# Mutating a nanobody against ribonuclease P protein

The target is the ribonuclease P protein component of a Rhodospirillaceae bacterium.

Target sequence: MPQTALISVLKKRSEFTAVSAVRKRFVTPGFIMQIAPRDPSLTPPIAYGLTTSKKMVSNLAVDRNRARRRLRALVQEYLPALGAPHTNYVFLARKEILSLPHATLRQDLEKAIQRLKL

Starting nanobody, numbered sequentially along the chain: QVQLVESGGGLVQAGGSLRLSCAASGSIFSVLTYGWYRQAPGKQRELVATIFVDGHIFYADSVKGRFTISRDNAKNTVYLQMNSLKPEDTAVYYCRHIANDGGELIAYWGQGTQVTVSS

Folding the sequences together gives this model.
Amino acid sequence: MPQTALISVLKKRSEFTAVSAVRKRFVTPGFIMQIAPRDPSLTPPIAYGLTTSKKMVSNLAVDRNRARRRLRALVQEYLPALGAPHTNYVFLARKEILSLPHATLRQDLEKAIQRLKL
Amino acid sequence: QVQLVESGGGLVQAGGSLRLSCAASGSIFSVLTYGWYRQAPGKQRELVATIFVDGHIFYADSVKGRFTISRDNAKNTVYLQMNSLKPEDTAVYYCRHIANDGGELIAYWGQGTQVTVSS
């Protein structure tokens, strides 16, 4: 049977706080990736959340919205295939995401996933 | 219902080569990725290699330089050429494709093929 839901979206602030509390992160120019264990009983086995902030990205809402869109596109494209099972991911946008080439962001995401382990 | 079927597994001595094939029984609309995973006893299933629809290829660090993923669109088949095999490559190898069906991501899995590398 095909599986119809491969990745879930974290919605609650408590879920974001719980991921940050594990203190496992990988910093790239365009984003910071954090990881935490995900309850093995949850389906789908992978979930992600996105954060954009004035401090890390820009005081301008248009910039923060564009940063969020670029980060979402990157994560949705690669995380379903590359993400580790039973893992919650949180991505924090950084201002450089507004100008970095897609290929650079992809390489940084691949490196983060390969190097950061629970 | 489309099924993925792996073949080409078996027993091989260290340093040897195997070529795995993954054939689909029908068409999968809007494929986003073609990929190979493996699971050794007592370990979590891990990604080995992926071809994305834009042509980008990803390899796990443990197999870079030794494994090559490729696709023959005319045969609707994905291959994994495994060279310089090591005992730690012993696992069940699974084919997995991800497609976009009406805005929802769907994964198709094969049943797996055993690869055993003896020292």

All structures and binding outcomes here are computed predictions, untested by experiment.

## Lysine in place of Leu105

Problem: True or false: this binder mutation weakens predicted binding.

Solution: False, predicted binding becomes far stronger, and lysine is carried forward. In the binder's CDR3 loop, Leu105 rests against target Leu6 and Pro80. Lysine still touches Leu6 and trades the Pro80 contact for a hydrogen bond to the backbone of target Gln76. Its long carbon chain and polar tip plausibly suit a greasy patch bordered by exposed backbone.

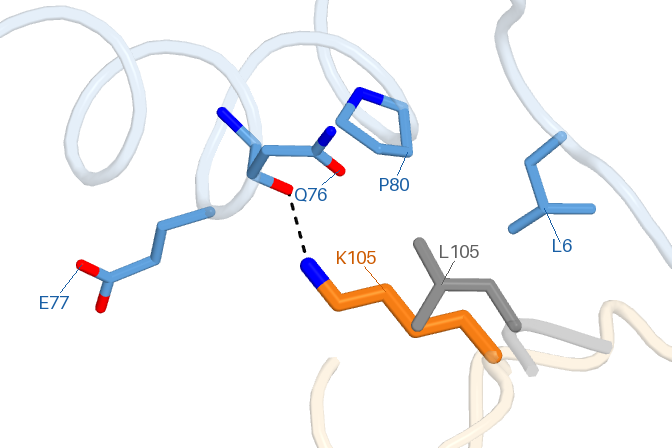
Lysine (orange) in place of binder Leu105 (gray), with target Leu6, Gln76 and Pro80 in blue. Here and below, any dashes link polar atoms that lie close in one sampled model; the description keeps to bonds found in a majority of the models.

## Serine in place of Arg96

Problem: In what direction, if any, does this move predicted binding?

Solution: Downward, so arginine stays. Binder Arg96 hydrogen-bonds to the backbone of target Pro80, which serine is probably too short to reach. Binder Lys105 also loses target Leu6 and Gln76, and new contacts near the target's N-terminus do not compensate.

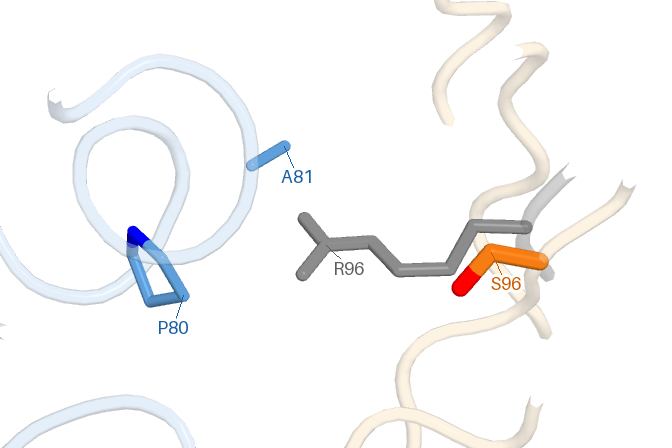
Serine in place of binder Arg96, with target Pro80 and Ala81.

## Tyrosine in place of His56, serine in place of Glu104, methionine in place of Lys105

Problem: Is predicted binding tighter, looser or the same?

Solution: Looser, and the mutations are dropped. Tyrosine keeps a hydrogen bond to target Glu110 but loses the one to Arg106, and serine lets go of target Thr4. Methionine packs as the original leucine does, without the bond to target Gln76. Any of these losses could matter.

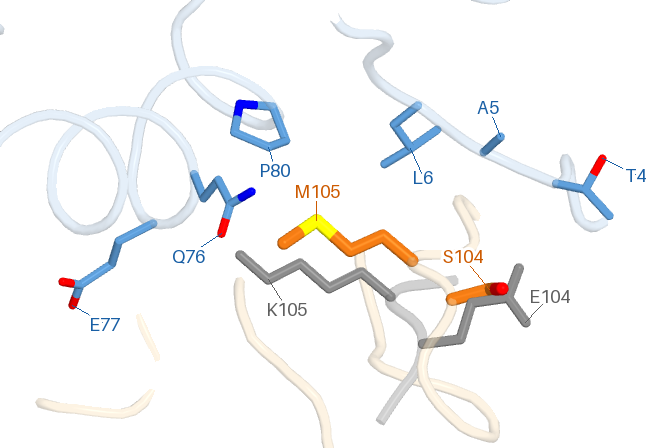
Methionine and serine in place of binder Lys105 and Glu104, with target Thr4, Leu6 and Gln76.

## Threonine in place of Phe52, leucine in place of Ile98, tryptophan in place of Tyr108

Problem: True or false: these mutations make a weaker predicted binder.

Solution: True, far weaker in the prediction, so none is kept. The design cannot be placed reliably, leaving its contacts unknown. Beforehand, Phe52 covers target Tyr78, Ala81 and Leu82, Ile98 meets target Leu6, Pro80 and Ala81, and Tyr108 touches target Pro2. Disturbed hydrophobic packing is a plausible cause.

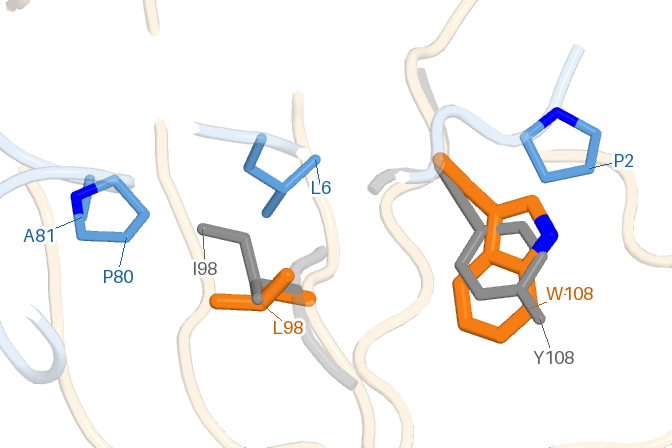
Leucine and tryptophan in place of binder Ile98 and Tyr108, overlaid on the earlier pose, with target Pro2, Leu6 and Pro80.

## Proline in place of Phe52, tryptophan in place of Phe58, arginine in place of Ile106

Problem: Which way, if any, does computed binding move?

Solution: Sharply downward, and the design is set aside. No dependable pose emerges. Proline removes the ring lying on the target helix, tryptophan may crowd target Leu82 and Glu110, and arginine brings charge to where isoleucine touches target Pro2 and Thr4. Their effects cannot be separated.

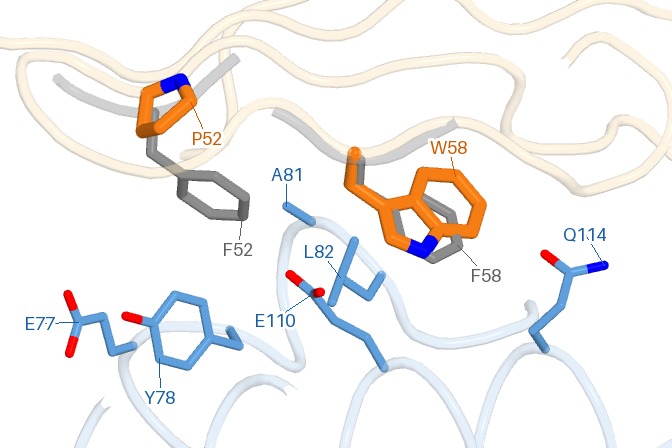
Tryptophan and proline in place of binder Phe58 and Phe52, overlaid on the earlier pose, with target Tyr78, Leu82 and Glu110.

## Leucine in place of Phe52, phenylalanine in place of His56, glutamate in place of Tyr59

Problem: Give a verdict: tighter, looser or the same predicted binding?

Solution: Far looser, with no trustworthy pose, so nothing carries forward. Phenylalanine cannot make histidine's hydrogen bonds to target Arg106 and Glu110, while Tyr59 only grazes target Gln114 to begin with. Every design replacing binder Phe52 loses its pose, suggesting that the ring matters, though none changes it alone.

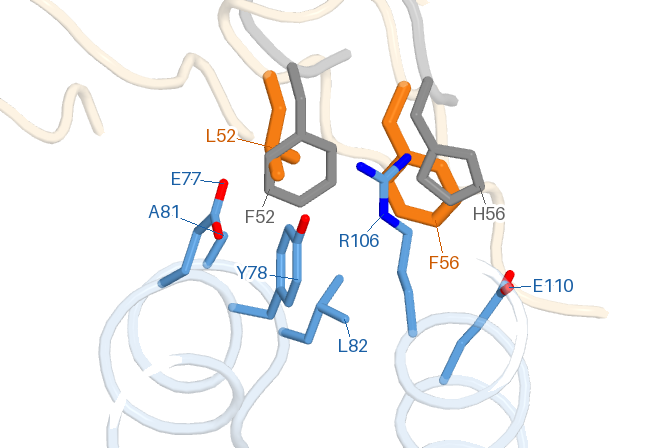
Phenylalanine and leucine in place of binder His56 and Phe52, with target Tyr78, Arg106 and Glu110.

## Tyrosine in place of Leu32, tryptophan in place of Glu104

Problem: True or false: this pair weakens modelled binding.

Solution: False, modelled binding strengthens, giving a new best design so far. Leu32, in CDR1, has no lasting contact, whereas tyrosine lies against target Glu77, Pro80 and Ala81 and hydrogen-bonds to the Glu77 backbone. Tryptophan exchanges target Thr4 for Met1, Pro2 and Ala5. Either ring may help by burying more surface. Meanwhile, binder Lys105 shifts its packing from target Leu6 to Ile7, and binder His56 loses its bond to target Arg106.

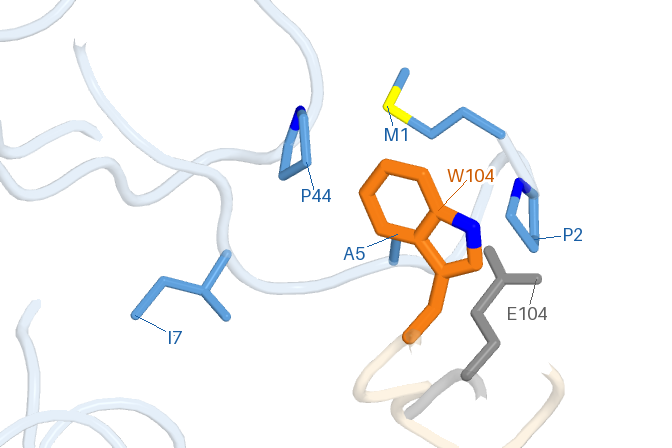
Tryptophan in place of binder Glu104, the old binder overlaid on the new pose, with target Met1, Pro2 and Ala5.

## Methionine in place of Tyr32, phenylalanine in place of Lys105

Problem: In what direction, if any, does predicted binding shift?

Solution: Downward, so both are dropped. Methionine retains only the packing against target Glu77. Phenylalanine keeps lysine's contacts and adds target Gln76, but neighbouring binder Trp104 loses target Met1, Pro2 and Ala5. The loss of coverage at either site could be responsible.

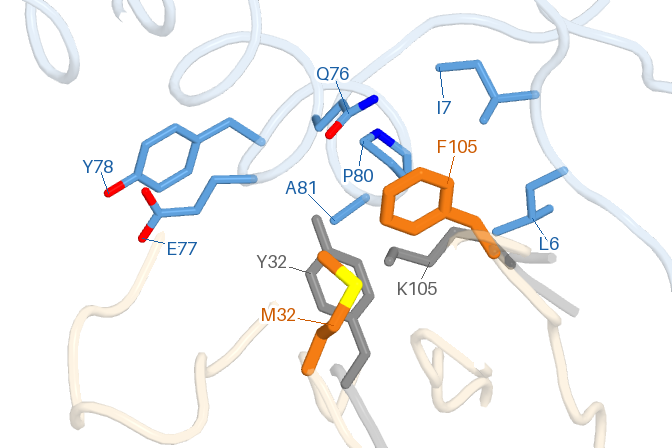
Phenylalanine and methionine in place of binder Lys105 and Tyr32, with target Ile7, Gln76 and Glu77.

## Lysine in place of Thr33, histidine in place of Thr50, aspartate in place of Ala107

Problem: Is computed binding tighter, looser or unchanged?

Solution: Far looser, and none is kept. Lysine gives up target Ala81 while histidine settles against it, and aspartate loses the backbone hydrogen bond with target Thr4. Binder Tyr32 also comes away from target Glu77 and Pro80, perhaps displaced by the added bulk.

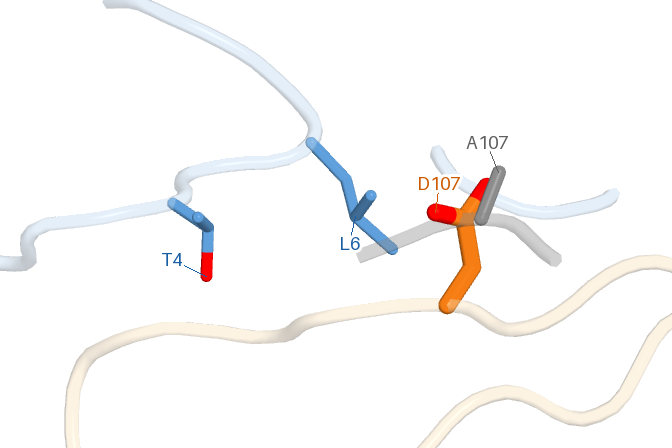
Aspartate in place of binder Ala107, with target Thr4 and Leu6.

## Alanine in place of Thr33, asparagine in place of Tyr59, valine in place of Ile106

Problem: True or false: this trio weakens predicted binding.

Solution: False, it is predicted to bind more strongly and becomes the best design so far. Alanine only brushes target Ala81, asparagine skims target Gln114 as tyrosine does, and valine keeps target Pro2 and Thr4 but loses Ala5. All three side chains shrink, and the contacts do not explain the gain.

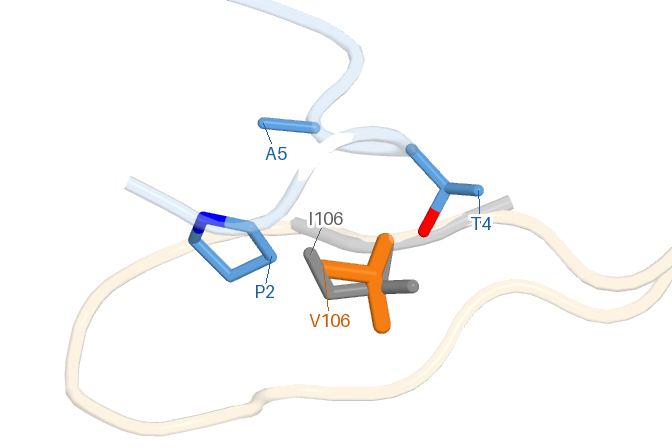
Valine in place of binder Ile106, with target Pro2, Thr4 and Ala5.

## Aspartate in place of Trp104, histidine in place of Lys105

Problem: Which way, if any, does this pair move modelled binding?

Solution: Downward, so neither is kept. Aspartate holds none of tryptophan's contacts with target Met1, Pro2 and Ala5, and a small charged group seems ill suited to that nonpolar stretch. Histidine preserves the backbone bond with target Leu6 but loses Ile7, so it may share the blame.

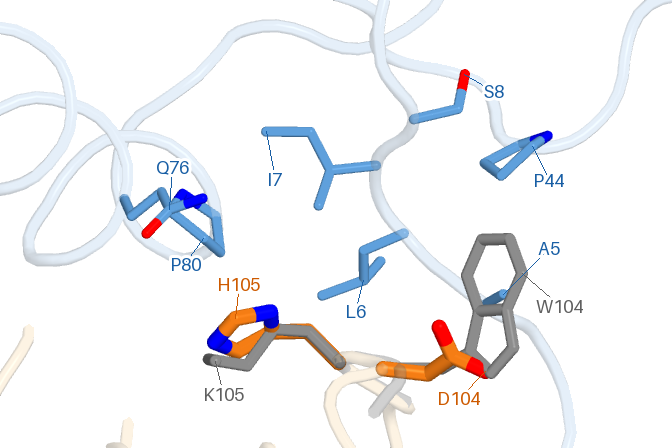
Histidine and aspartate in place of binder Lys105 and Trp104, with target Ala5, Leu6 and Ile7.

## Tryptophan in place of Tyr32, leucine in place of Arg96

Problem: Give a verdict on predicted binding: tighter, looser or the same?

Solution: Far looser, and the design is discarded. Tryptophan keeps both interactions with target Glu77 but misses Pro80 and Ala81, so a bigger ring need not cover more. Binder Arg96 by now hydrogen-bonds to the backbone of target Ala81, which leucine's side chain cannot do.

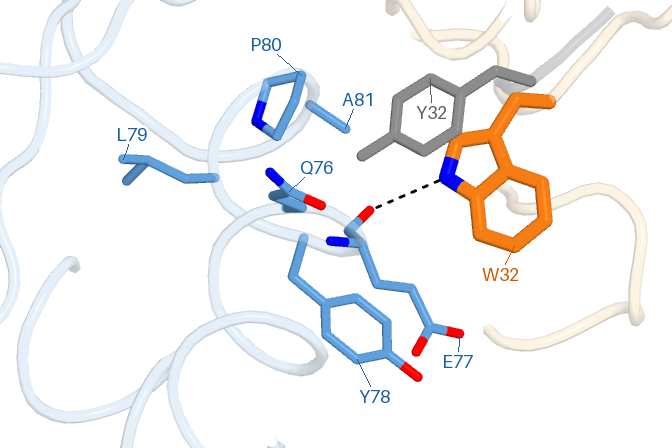
Tryptophan in place of binder Tyr32, with target Glu77, Pro80 and Ala81.

## Threonine in place of Tyr32, glutamate in place of His56, phenylalanine in place of Ile98

Problem: True or false: these mutations weaken computed binding.

Solution: True, by a wide margin, so all are dropped. Threonine loses tyrosine's hold on the target helix. Glutamate replaces a hydrogen bond to target Glu110 with a probably repulsive pairing of negative charges. Phenylalanine adds target Pro80, but binder Arg96 loses its backbone partner.

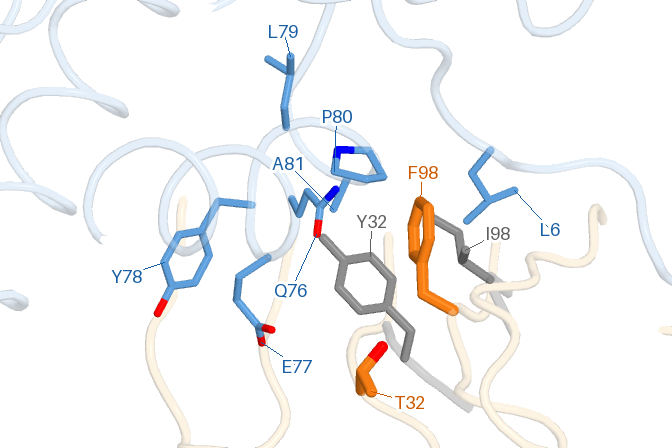
Phenylalanine and threonine in place of binder Ile98 and Tyr32, with target Leu6, Glu77 and Pro80.

## Tryptophan in place of Tyr32, tyrosine in place of Trp104, leucine in place of Lys105

Problem: In what direction, if any, does expected binding go?

Solution: Steeply downward, leaving the best design so far unchanged. Tryptophan again misses target Pro80 and Ala81, tyrosine merely grazes target Gln3, and leucine loses target Ile7. Packing thins at all three positions, suggesting that shape matters beyond aromatic or greasy character.

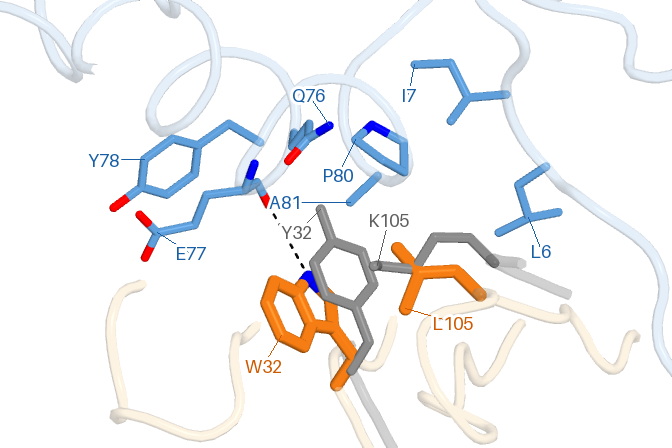
Leucine and tryptophan in place of binder Lys105 and Tyr32, with target Ile7, Glu77 and Pro80.

## Serine in place of Tyr32, methionine in place of Arg96, valine in place of Ala107

Problem: Is modelled binding tighter, looser or the same?

Solution: Far looser, so none carries forward. Each position loses a hydrogen bond to the target backbone: serine at Glu77, methionine at Ala81 and valine at Thr4. Serine also gives up tyrosine's packing, and these losses probably add up.

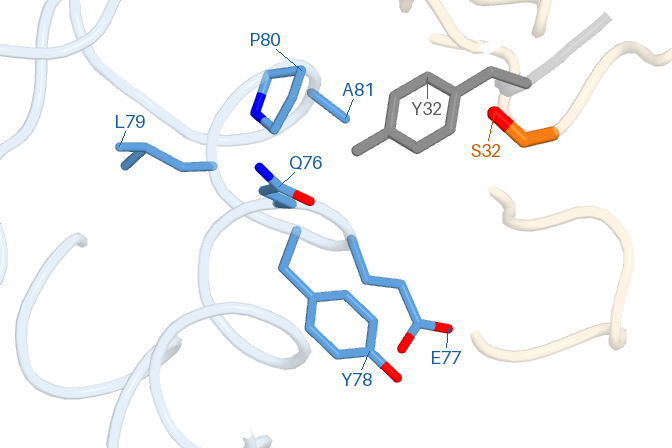
Serine in place of binder Tyr32, with target Glu77, Pro80 and Ala81.

## Glycine in place of Lys105

Problem: True or false: this mutation makes a weaker predicted binder.

Solution: True, predicted binding is far weaker, and lysine stays. Glycine retains the backbone bond with target Leu6 but has no side chain to lay against Ile7 and Pro80. Binder Tyr32 and Val106 also lose contacts, suggesting that lysine helps steady the surrounding interface.

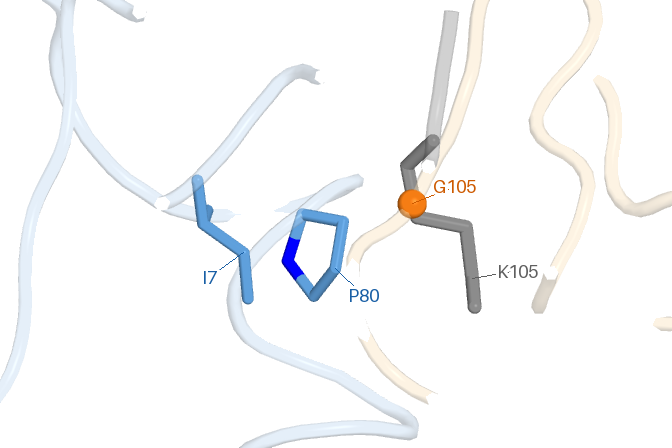
Glycine in place of binder Lys105, with target Ile7 and Pro80.

## What this target wants from a binder

The best design overall is predicted to bind far better than the start. It has tyrosine in place of Leu32, alanine in place of Thr33, asparagine in place of Tyr59, tryptophan in place of Glu104, lysine in place of Leu105 and valine in place of Ile106.

Final sequence: QVQLVESGGGLVQAGGSLRLSCAASGSIFSVYAYGWYRQAPGKQRELVATIFVDGHIFNADSVKGRFTISRDNAKNTVYLQMNSLKPEDTAVYYCRHIANDGGWKVAYWGQGTQVTVSS

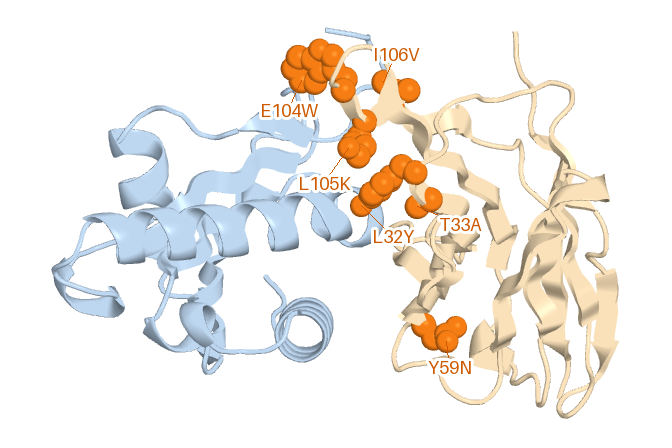
The final complex, with the target pale blue, the binder pale orange and side chains changed from the start as orange spheres.

Along target Glu77 to Leu82, the predictions favor hydrophobic packing combined with hydrogen bonds to the backbone. Binder Tyr32 supplies both, Leu47, Phe52, Phe58 and Ile98 add packing, and Tyr37 and Arg96 bond to target Ala81. Nearby, binder His56 and Asp61 offer polar partners to target Glu110 and Gln114.

At the target's N-terminus, they favor the binder's broad Trp104 ring, long Lys105 side chain and compact Val106 and Ala107. Only Lys105 and Arg96 have support from single mutations, so the other preferences are less certain.

The predictions argue against shortening those two side chains and, more tentatively, against replacing binder Tyr32, Phe52 or Trp104, adding bulk at binder positions 33, 50 and 107, or pointing an acid at target Glu110.